The target is estradiol 17-beta-dehydrogenase 8 from Diplodia seriata.

Target sequence: MDVNLKGTYLVTRATIPHMASAGGSFVNVSSICGLHPVANQAIYCATKYGIIGFSKSMALELGPKGIRCNVVAPGYIDTPTNAGVVKGPEYVKRMEAGNSLGRLGTADEVADVVAFLMSGEARYMNGSVVEIDGGLKA

Starting binder: MSPKKIYVLNFDFTDEDGDNSSLHMVAVIDDDGNILELVVEDDDDDVEELREAAFSILSGVIRRLRRR

Predicted complex (target, then binder):
Amino acid sequence: MDVNLKGTYLVTRATIPHMASAGGSFVNVSSICGLHPVANQAIYCATKYGIIGFSKSMALELGPKGIRCNVVAPGYIDTPTNAGVVKGPEYVKRMEAGNSLGRLGTADEVADVVAFLMSGEARYMNGSVVEIDGGLKA
Amino acid sequence: MSPKKIYVLNFDFTDEDGDNSSLHMVAVIDDDGNILELVVEDDDDDVEELREAAFSILSGVIRRLRRR
């Protein structure tokens, strides 16, 4: 079974020459499932574990060129179409109870962290995995 | 030399049916925060909760990069 890392690899390879002269950074999106595996999600977990390993390797290889590569690992994120409608309010309550903040995260909350990681304020962060999961309970 | 930077956001996964989904952003931004180039590539128009979250995150990142 193939685990999809191909898009991330191809985009990375295509952009490195331009970044080496211009500057910049990568942020790759994993998941809490890339750190804490979940039953019945083996392929998804494998993909997200692979993203972390790939990103840490790239941070080591690209650091000498001044290029940073970091990872965000979001937990459960609220979407406008799915959580309450498709799976119902009981599923949503269970997901909310699964973290210590007691709620789903938002796309904007993840975007805040991604933008920070891309910025010069994170200039010493390279190869980091940043969990954005509301305090996921094991 | 170059007053611009290149930012990349990658989102890939494989679901339990073995289907691949990808979303990628490459943004070229100058020192003033102007987006000089923006490429967003996606691998299929399948709308699922993970993909919808990915688009929302991407949109948020683009808005924030314009201010940096």

Every structure and change in binding described here is a computer prediction, not a measurement.

## Round 1: positions 11 and 48

How does the binder fare with tyrosine in place of Phe11 and aspartate in place of Glu48? Both are predicted to be tolerated, and the starting design remains the running best. On the binder's first strand, Tyr11 rests against the target's Val29 as phenylalanine does. Neither acid at helix position 48 keeps a lasting contact with the target.

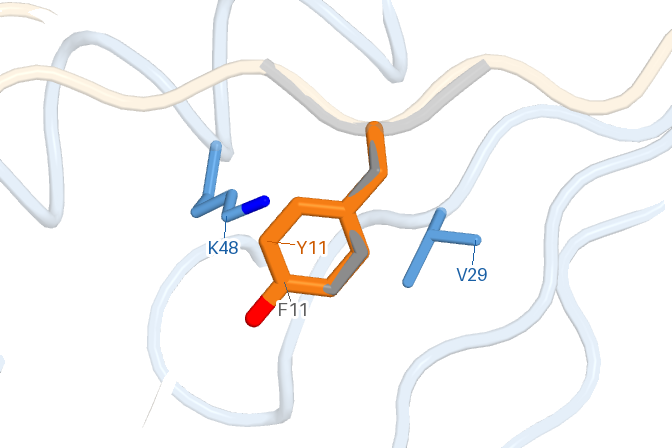
Tyrosine in place of Phe11 near the target's Val29 and Lys48, with the old side chain gray, the new one orange and target residues blue. Dashes in these pictures mark polar contacts in a single prediction; the text counts only contacts that most of the models share.

## Round 2: positions 11 and 15

What if tyrosine in place of Phe11 comes with asparagine in place of Asp15? The ranking hardly moves, so neither is kept. Tyr11 again meets the target's Val29, while loop residue 15 only grazes the target's Ile43, charged or not.

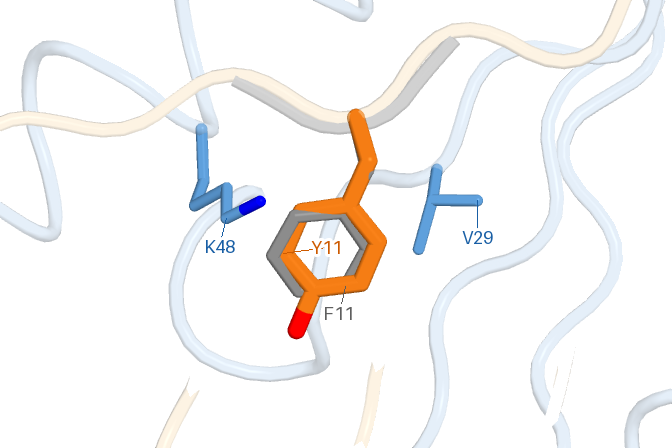
Tyrosine in place of Phe11, with the target's Val29 and Lys48.

## Round 3: positions 56 and 61

What follows from tyrosine in place of both Ser56 and Val61 on the binder's helix? The pair is predicted to be severely damaging and is dropped. In the running best, Ser56 brushes the target's Ala107, and Val61 nestles among its Ala111, Val114 and Met118. The variant cannot be placed reliably. Crowding between the helices is plausible, though either ring could be responsible.

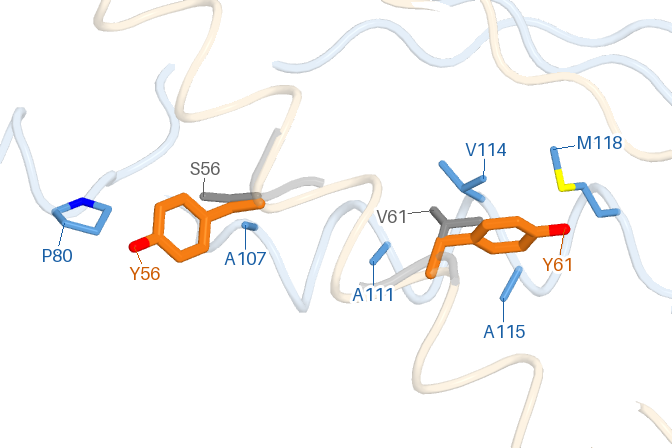
Tyrosines in place of Ser56 and Val61, near the target's Ala107, Ala111, Val114 and Met118.

## Round 4: positions 7 and 9

How do asparagine in place of Tyr7 and glutamine in place of Leu9 affect the first strand? The variant is far less likely to bind, by the model, and is discarded. The original Tyr7 lies against the target's Met118, and Leu9 against its Val27 and Val29. Polar amides probably cover this greasy surface poorly, but the variant's position is too uncertain to read contacts from.

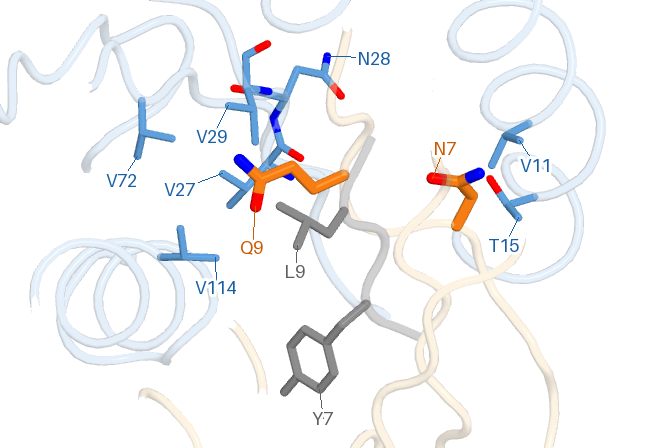
Asparagine in place of Tyr7 and glutamine in place of Leu9, laid onto the earlier pose near the target's Val27, Val29 and Val114.

## Round 5: positions 3 and 13

What comes of lysine in place of Pro3 and aspartate in place of Phe13? The pair is predicted to be advantageous and becomes the running best. Loop residue 3 holds no contact either way, and Asp13 touches the target's Tyr44 as the ring did. Elsewhere, the binder's Glu49 and Ser56 gain hydrogen bonds to the target's Thr81 and Asp108, while Leu9 loses its contacts. An acid may suit the target's nearby Lys48, but the contacts give neither replacement clear credit.

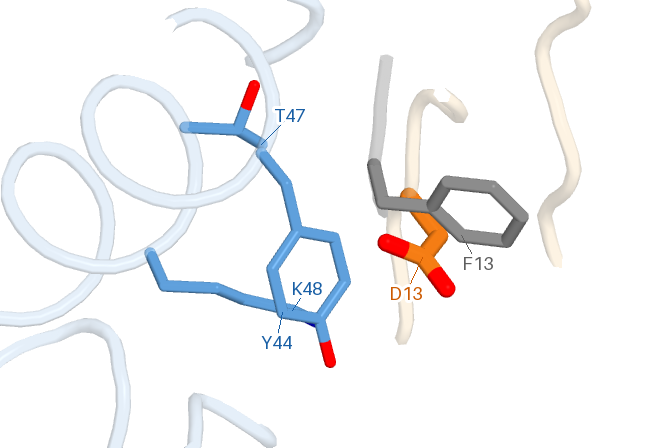
Aspartate in place of Phe13, with the target's Tyr44, Thr47 and Lys48.

## Round 6: positions 8 and 13

What about tryptophan in place of Val8 and glutamate in place of Asp13? They rank level with the running best, which stands. The binder settles differently, with Trp8 trading the target's Met19 for Ile67 while keeping Thr15, Phe26 and the backbone pairing with Ser25 and Val27. Glu13 leaves the target's Tyr44 for a salt bridge with Lys48, bringing no net gain.

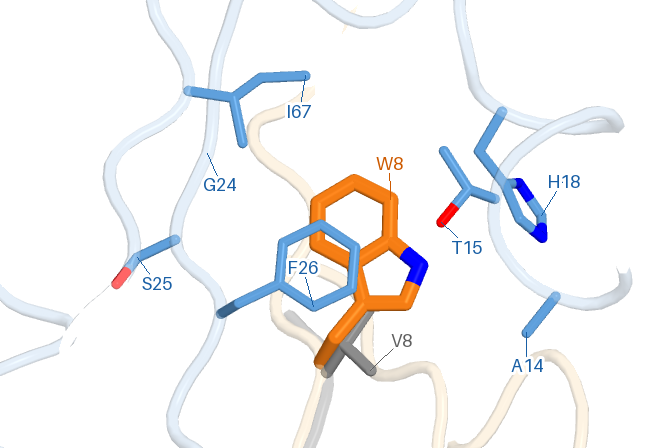
Tryptophan in place of Val8, with the target's Thr15, Phe26 and Ile67.

## Round 7: positions 11 and 49

What happens with serine in place of Phe11 and alanine in place of Glu49? These are expected neither to help nor to hurt, and are not adopted. Even serine reaches the target's Val29, so a ring seems unnecessary. On the binder's helix, Ala49 gives up glutamate's hydrogen bond to the target's Thr81, suggesting that this bond is dispensable.

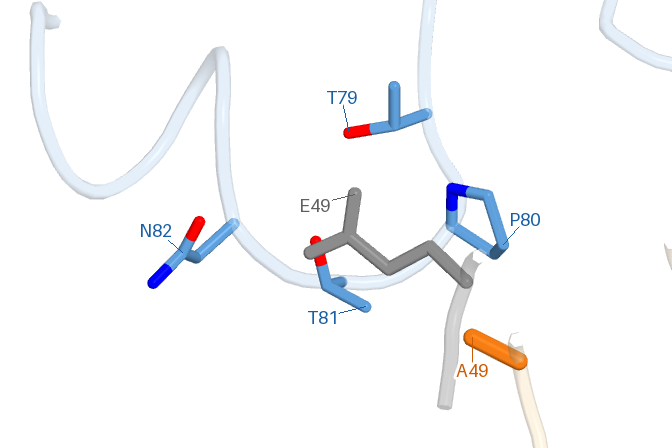
Alanine in place of Glu49, beside the target's Pro80 and Thr81.

## Round 8: positions 11 and 64

How does the binder respond to leucine in place of Phe11 and tryptophan in place of Arg64? It ranks lower, and both are dropped. Leu11 retains the target's Val29. Arg64 lies along the target's Ala115 and Phe116 and forms a salt bridge with Glu121, whereas Trp64 moves to Ser119 and Gly120 and offers Glu121 only a hydrogen bond. Given position 11's tolerance so far, the lost charge is the likelier cause.

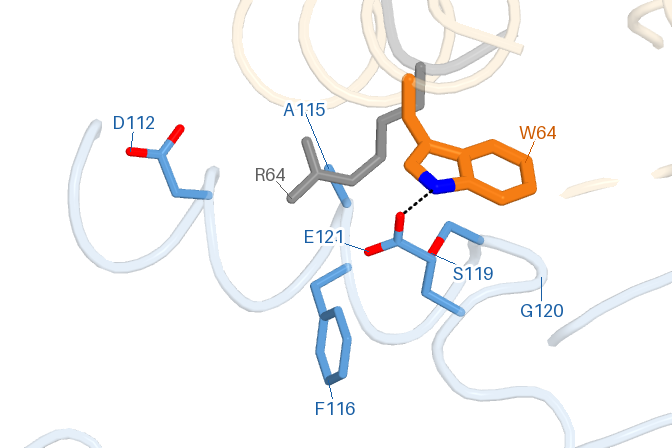
Tryptophan in place of Arg64, with the target's Ala115, Phe116, Ser119 and Glu121.

## Round 9: positions 12 and 16

What is the effect of tyrosine in place of Asp12 and valine in place of Glu16? Together they are expected to help, giving a new running best. The binder repositions, and residue 12 leaves the target's Asn4, Gly7 and Thr8 to lay its ring against Thr47 and Ile51, keeping its backbone hydrogen bond to Lys48. In the loop, Val16 meets the target's Tyr44, where glutamate only skimmed Asn40 and Gln41. Nonpolar groups plausibly suit this helix face better than acids, though the two effects cannot be separated.

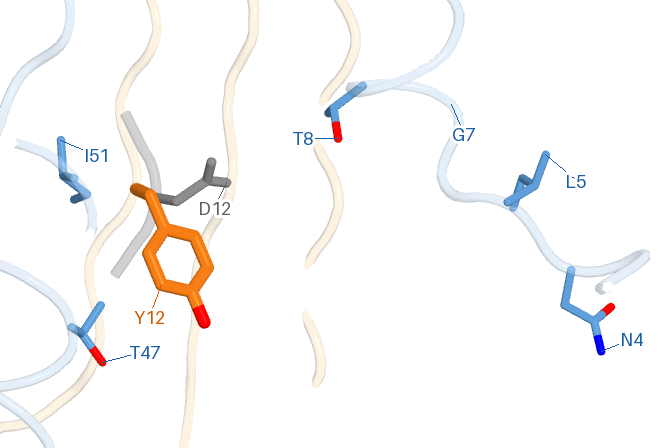
Tyrosine in place of Asp12, with the target's Asn4, Thr8, Thr47 and Ile51.

## Round 10: positions 43 and 53

What do glutamate in place of Asp43 and aspartate in place of Ala53 bring? They are predicted to be tolerated, leaving the running best unchanged. Loop residue 43 does not engage the target in either form. On the helix, Asp53 hydrogen-bonds to the target's Thr79 and Thr81, where alanine scarcely reached Thr79. The cost of stripping water from the acid may offset those bonds.

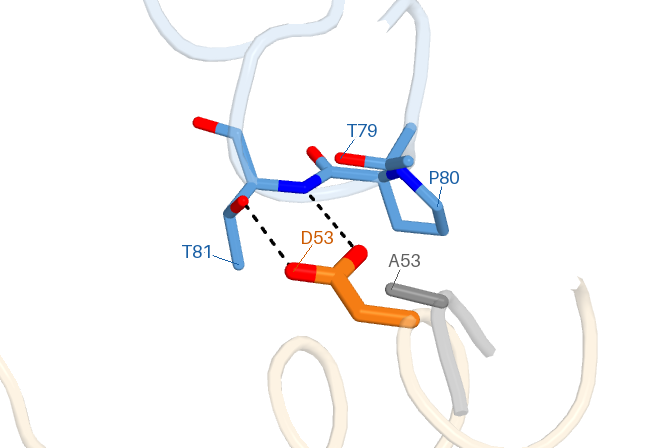
Aspartate in place of Ala53, with the target's Thr79 and Thr81.

## Round 11: positions 52 and 53

And if aspartate in place of Ala53 is paired with alanine in place of Glu52? The ranking again holds steady, and neither is kept. Ala52 surrenders glutamate's hydrogen bonds to the target's Thr81 and leans on Pro80, while Asp53 bonds to Thr79 and Thr81. Either acid appears able to serve this target loop.

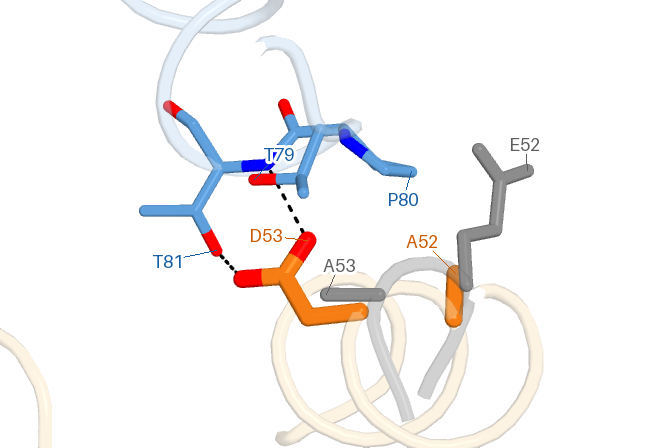
Alanine in place of Glu52 and aspartate in place of Ala53, with the target's Thr79, Pro80 and Thr81.

## Round 12: positions 14 and 20

How do isoleucine in place of Thr14 and leucine in place of Asn20 fare? The variant is about as likely to bind, by the model, and is set aside. Thr14 only brushes the target's Tyr44, and Asn20 has no regular partner. Ile14 reaches the target's Thr47 and Leu20 its Ile43, so extra nonpolar contact does not guarantee a better ranking.

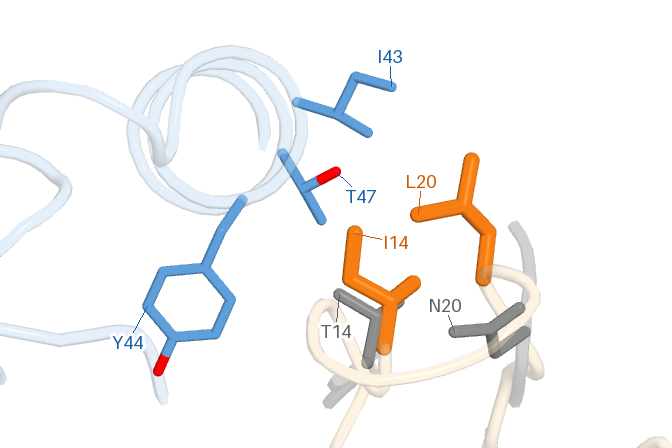
Isoleucine in place of Thr14 and leucine in place of Asn20, with the target's Ile43, Tyr44 and Thr47.

## Round 13: positions 39 and 61

What changes with serine in place of Val39 and threonine in place of Val61? The pair is predicted to be tolerated but is not carried forward. On the third strand, Ser39 loses valine's contact with the target's Thr8 and Val11, though the binder's Asn10 and Val26 pick up those residues. Thr61 keeps the target's Val114 and Met118 while losing Ala111. Threonine resembles valine in shape, so size may matter most here, consistent with round 3.

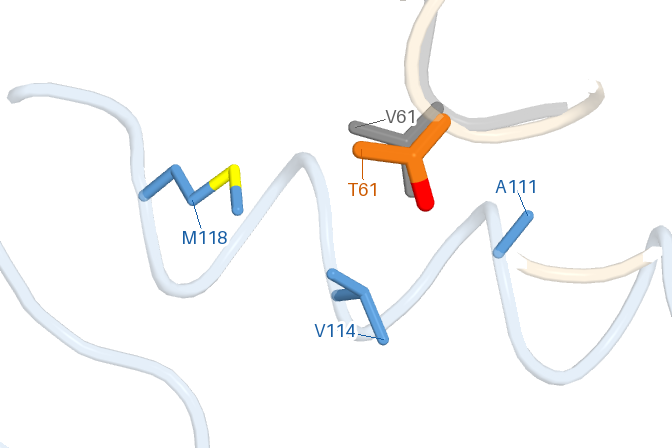
Threonine in place of Val61, with the target's Ala111, Val114 and Met118.

## Round 14: positions 5 and 9

Where do leucine in place of Lys5 and asparagine in place of Leu9 lead? They are expected to hurt badly and are discarded. The binder slips, with residue 5 leaving the target's Gly23 and residue 9 leaving Val27. The binder's Ile6 also loses the target's His18 and its backbone pairing with Gly23. As in round 4, an amide at position 9 may unsettle the strand, although neither round tests it alone.

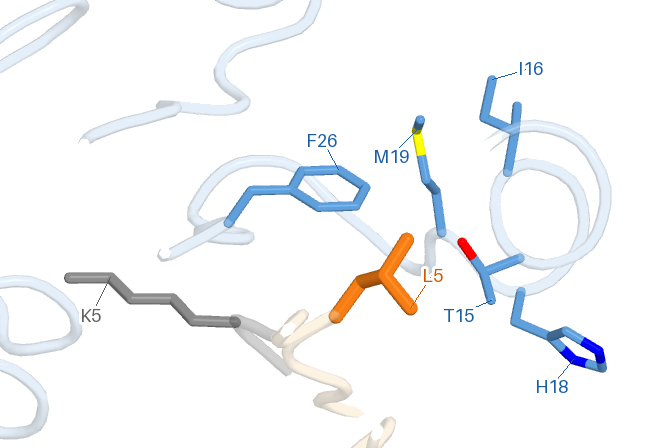
Leucine in place of Lys5, with the old binder laid onto the new pose near the target's Thr15, His18, Met19 and Phe26.

## Round 15: positions 7 and 63

What results from valine in place of Tyr7 and leucine in place of Arg63? The variant ranks lower, so the running best stays. Val7 keeps the target's Met118 but exchanges Gly24 for Ser25, and the binder's Ile6 loses its pairing with the target's Gly23. Leu63 cannot maintain arginine's salt bridge to the target's Asp108. Either loss could explain the decline.

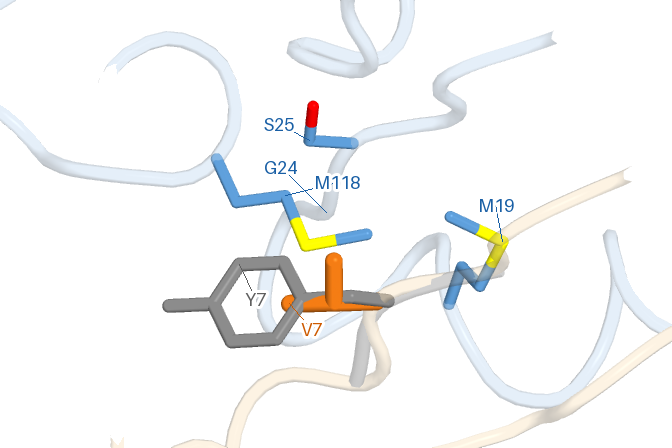
Valine in place of Tyr7, with the target's Gly24, Ser25 and Met118.

## Round 16: positions 4 and 12

What about methionine in place of Lys4 and glutamine in place of Tyr12? Both are predicted to be tolerated, and neither is retained. Their backbone hydrogen bonds, to the target's His18 and Lys48 respectively, survive. Gln12 loses the ring's contacts with the target's Thr47 and Ile51, so round 9's gain may owe more to removing acids or adding Val16 than to the ring.

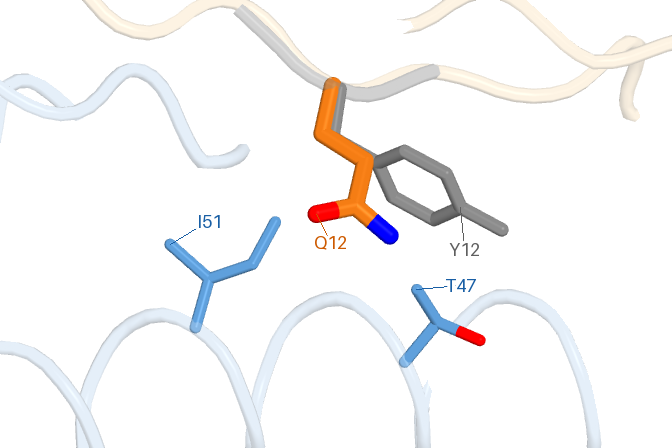
Glutamine in place of Tyr12, with the target's Thr47 and Ile51.

## Round 17: positions 8 and 14

How does the first strand take isoleucine in place of Val8 and glutamine in place of Thr14? The variant ranks higher and becomes the running best. Ile8 preserves the backbone pairing and valine's contacts with the target's Thr15, Met19 and Phe26, and adds Thr12. Gln14 lies along the target's Tyr44 and Thr47, where threonine hardly reached Tyr44. The binder's Lys3 also gains a hydrogen bond to the target's Ser21. A snugger fit is plausible, but the credit cannot be divided.

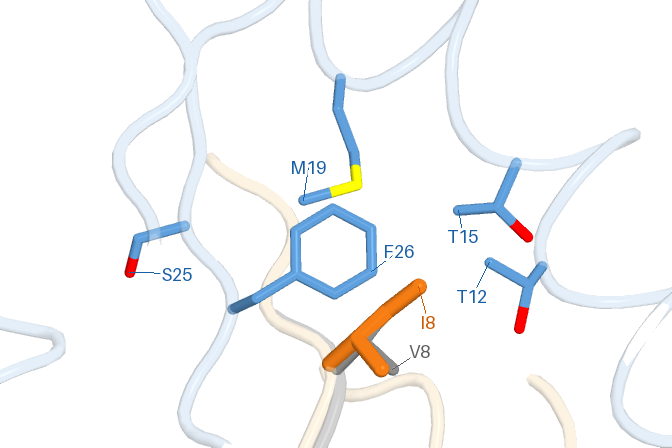
Isoleucine in place of Val8, with the target's Thr12, Thr15, Met19 and Phe26.

## Round 18: positions 7 and 20

What follows from phenylalanine in place of Tyr7 and leucine in place of Asn20? The pair is predicted to be damaging and is dropped. Phe7 keeps the target's Met118 but loses Gly24, and the binder's Ile8 loses the target's Thr12. Residue 20 stays clear of the target either way. Since Leu20 is tolerated in round 12, the missing tyrosine hydroxyl is the likelier cause, although no hydrogen bond to the target accounts for it.

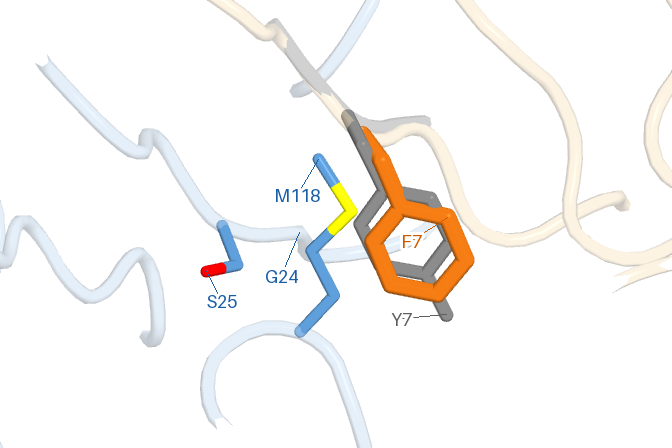
Phenylalanine in place of Tyr7, with the target's Gly24, Ser25 and Met118.

## What this target wants

The best design overall comes from round 17 and carries Lys3, Ile8, Tyr12, Asp13, Gln14 and Val16. It ranks far higher than the start, with a confidently predicted interface.

Final binder: MSKKKIYILNFYDQDVDGDNSSLHMVAVIDDDGNILELVVEDDDDDVEELREAAFSILSGVIRRLRRR

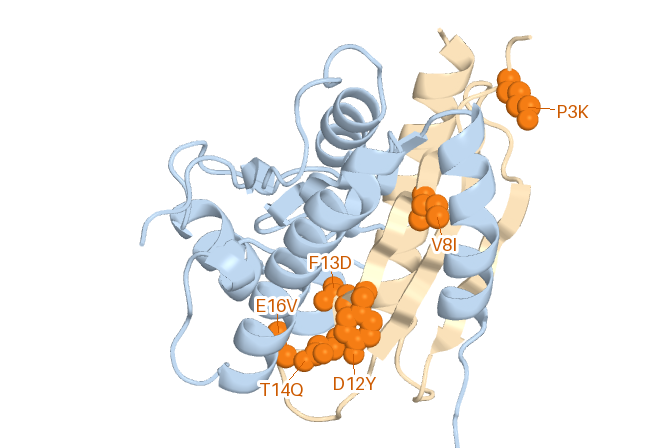
The whole final complex, with the target pale blue, the binder pale orange and side chains that differ from the start as orange spheres.

The predictions favor a binder strand that pairs, through residues 6, 8 and 10, with the target's backbone from Gly23 to Val29. Along it they favor nonpolar residues at 6 and 8 facing the target's His18, Met19 and Phe26, tyrosine at 7 beside Met118, and leucine at 9. Against the target's Tyr44, Thr47 and Lys48, they favor an acid at binder position 13 among uncharged residues at 12, 14 and 16.

On the binder's helix, the predictions favor Ile57 and a compact residue at 61 against the target's Ala107 to Met118, with arginines at 63 and 64 meeting its Asp108 and Asp112. Binder position 11 is permissive, and extra hydrogen bonds to the target's Thr79 and Thr81 bring no predicted gain.

Though drawn from paired replacements, the predictions argue against amides at binder position 9, losing Tyr7 or either of those arginines, and bulky rings at 56 and 61 together.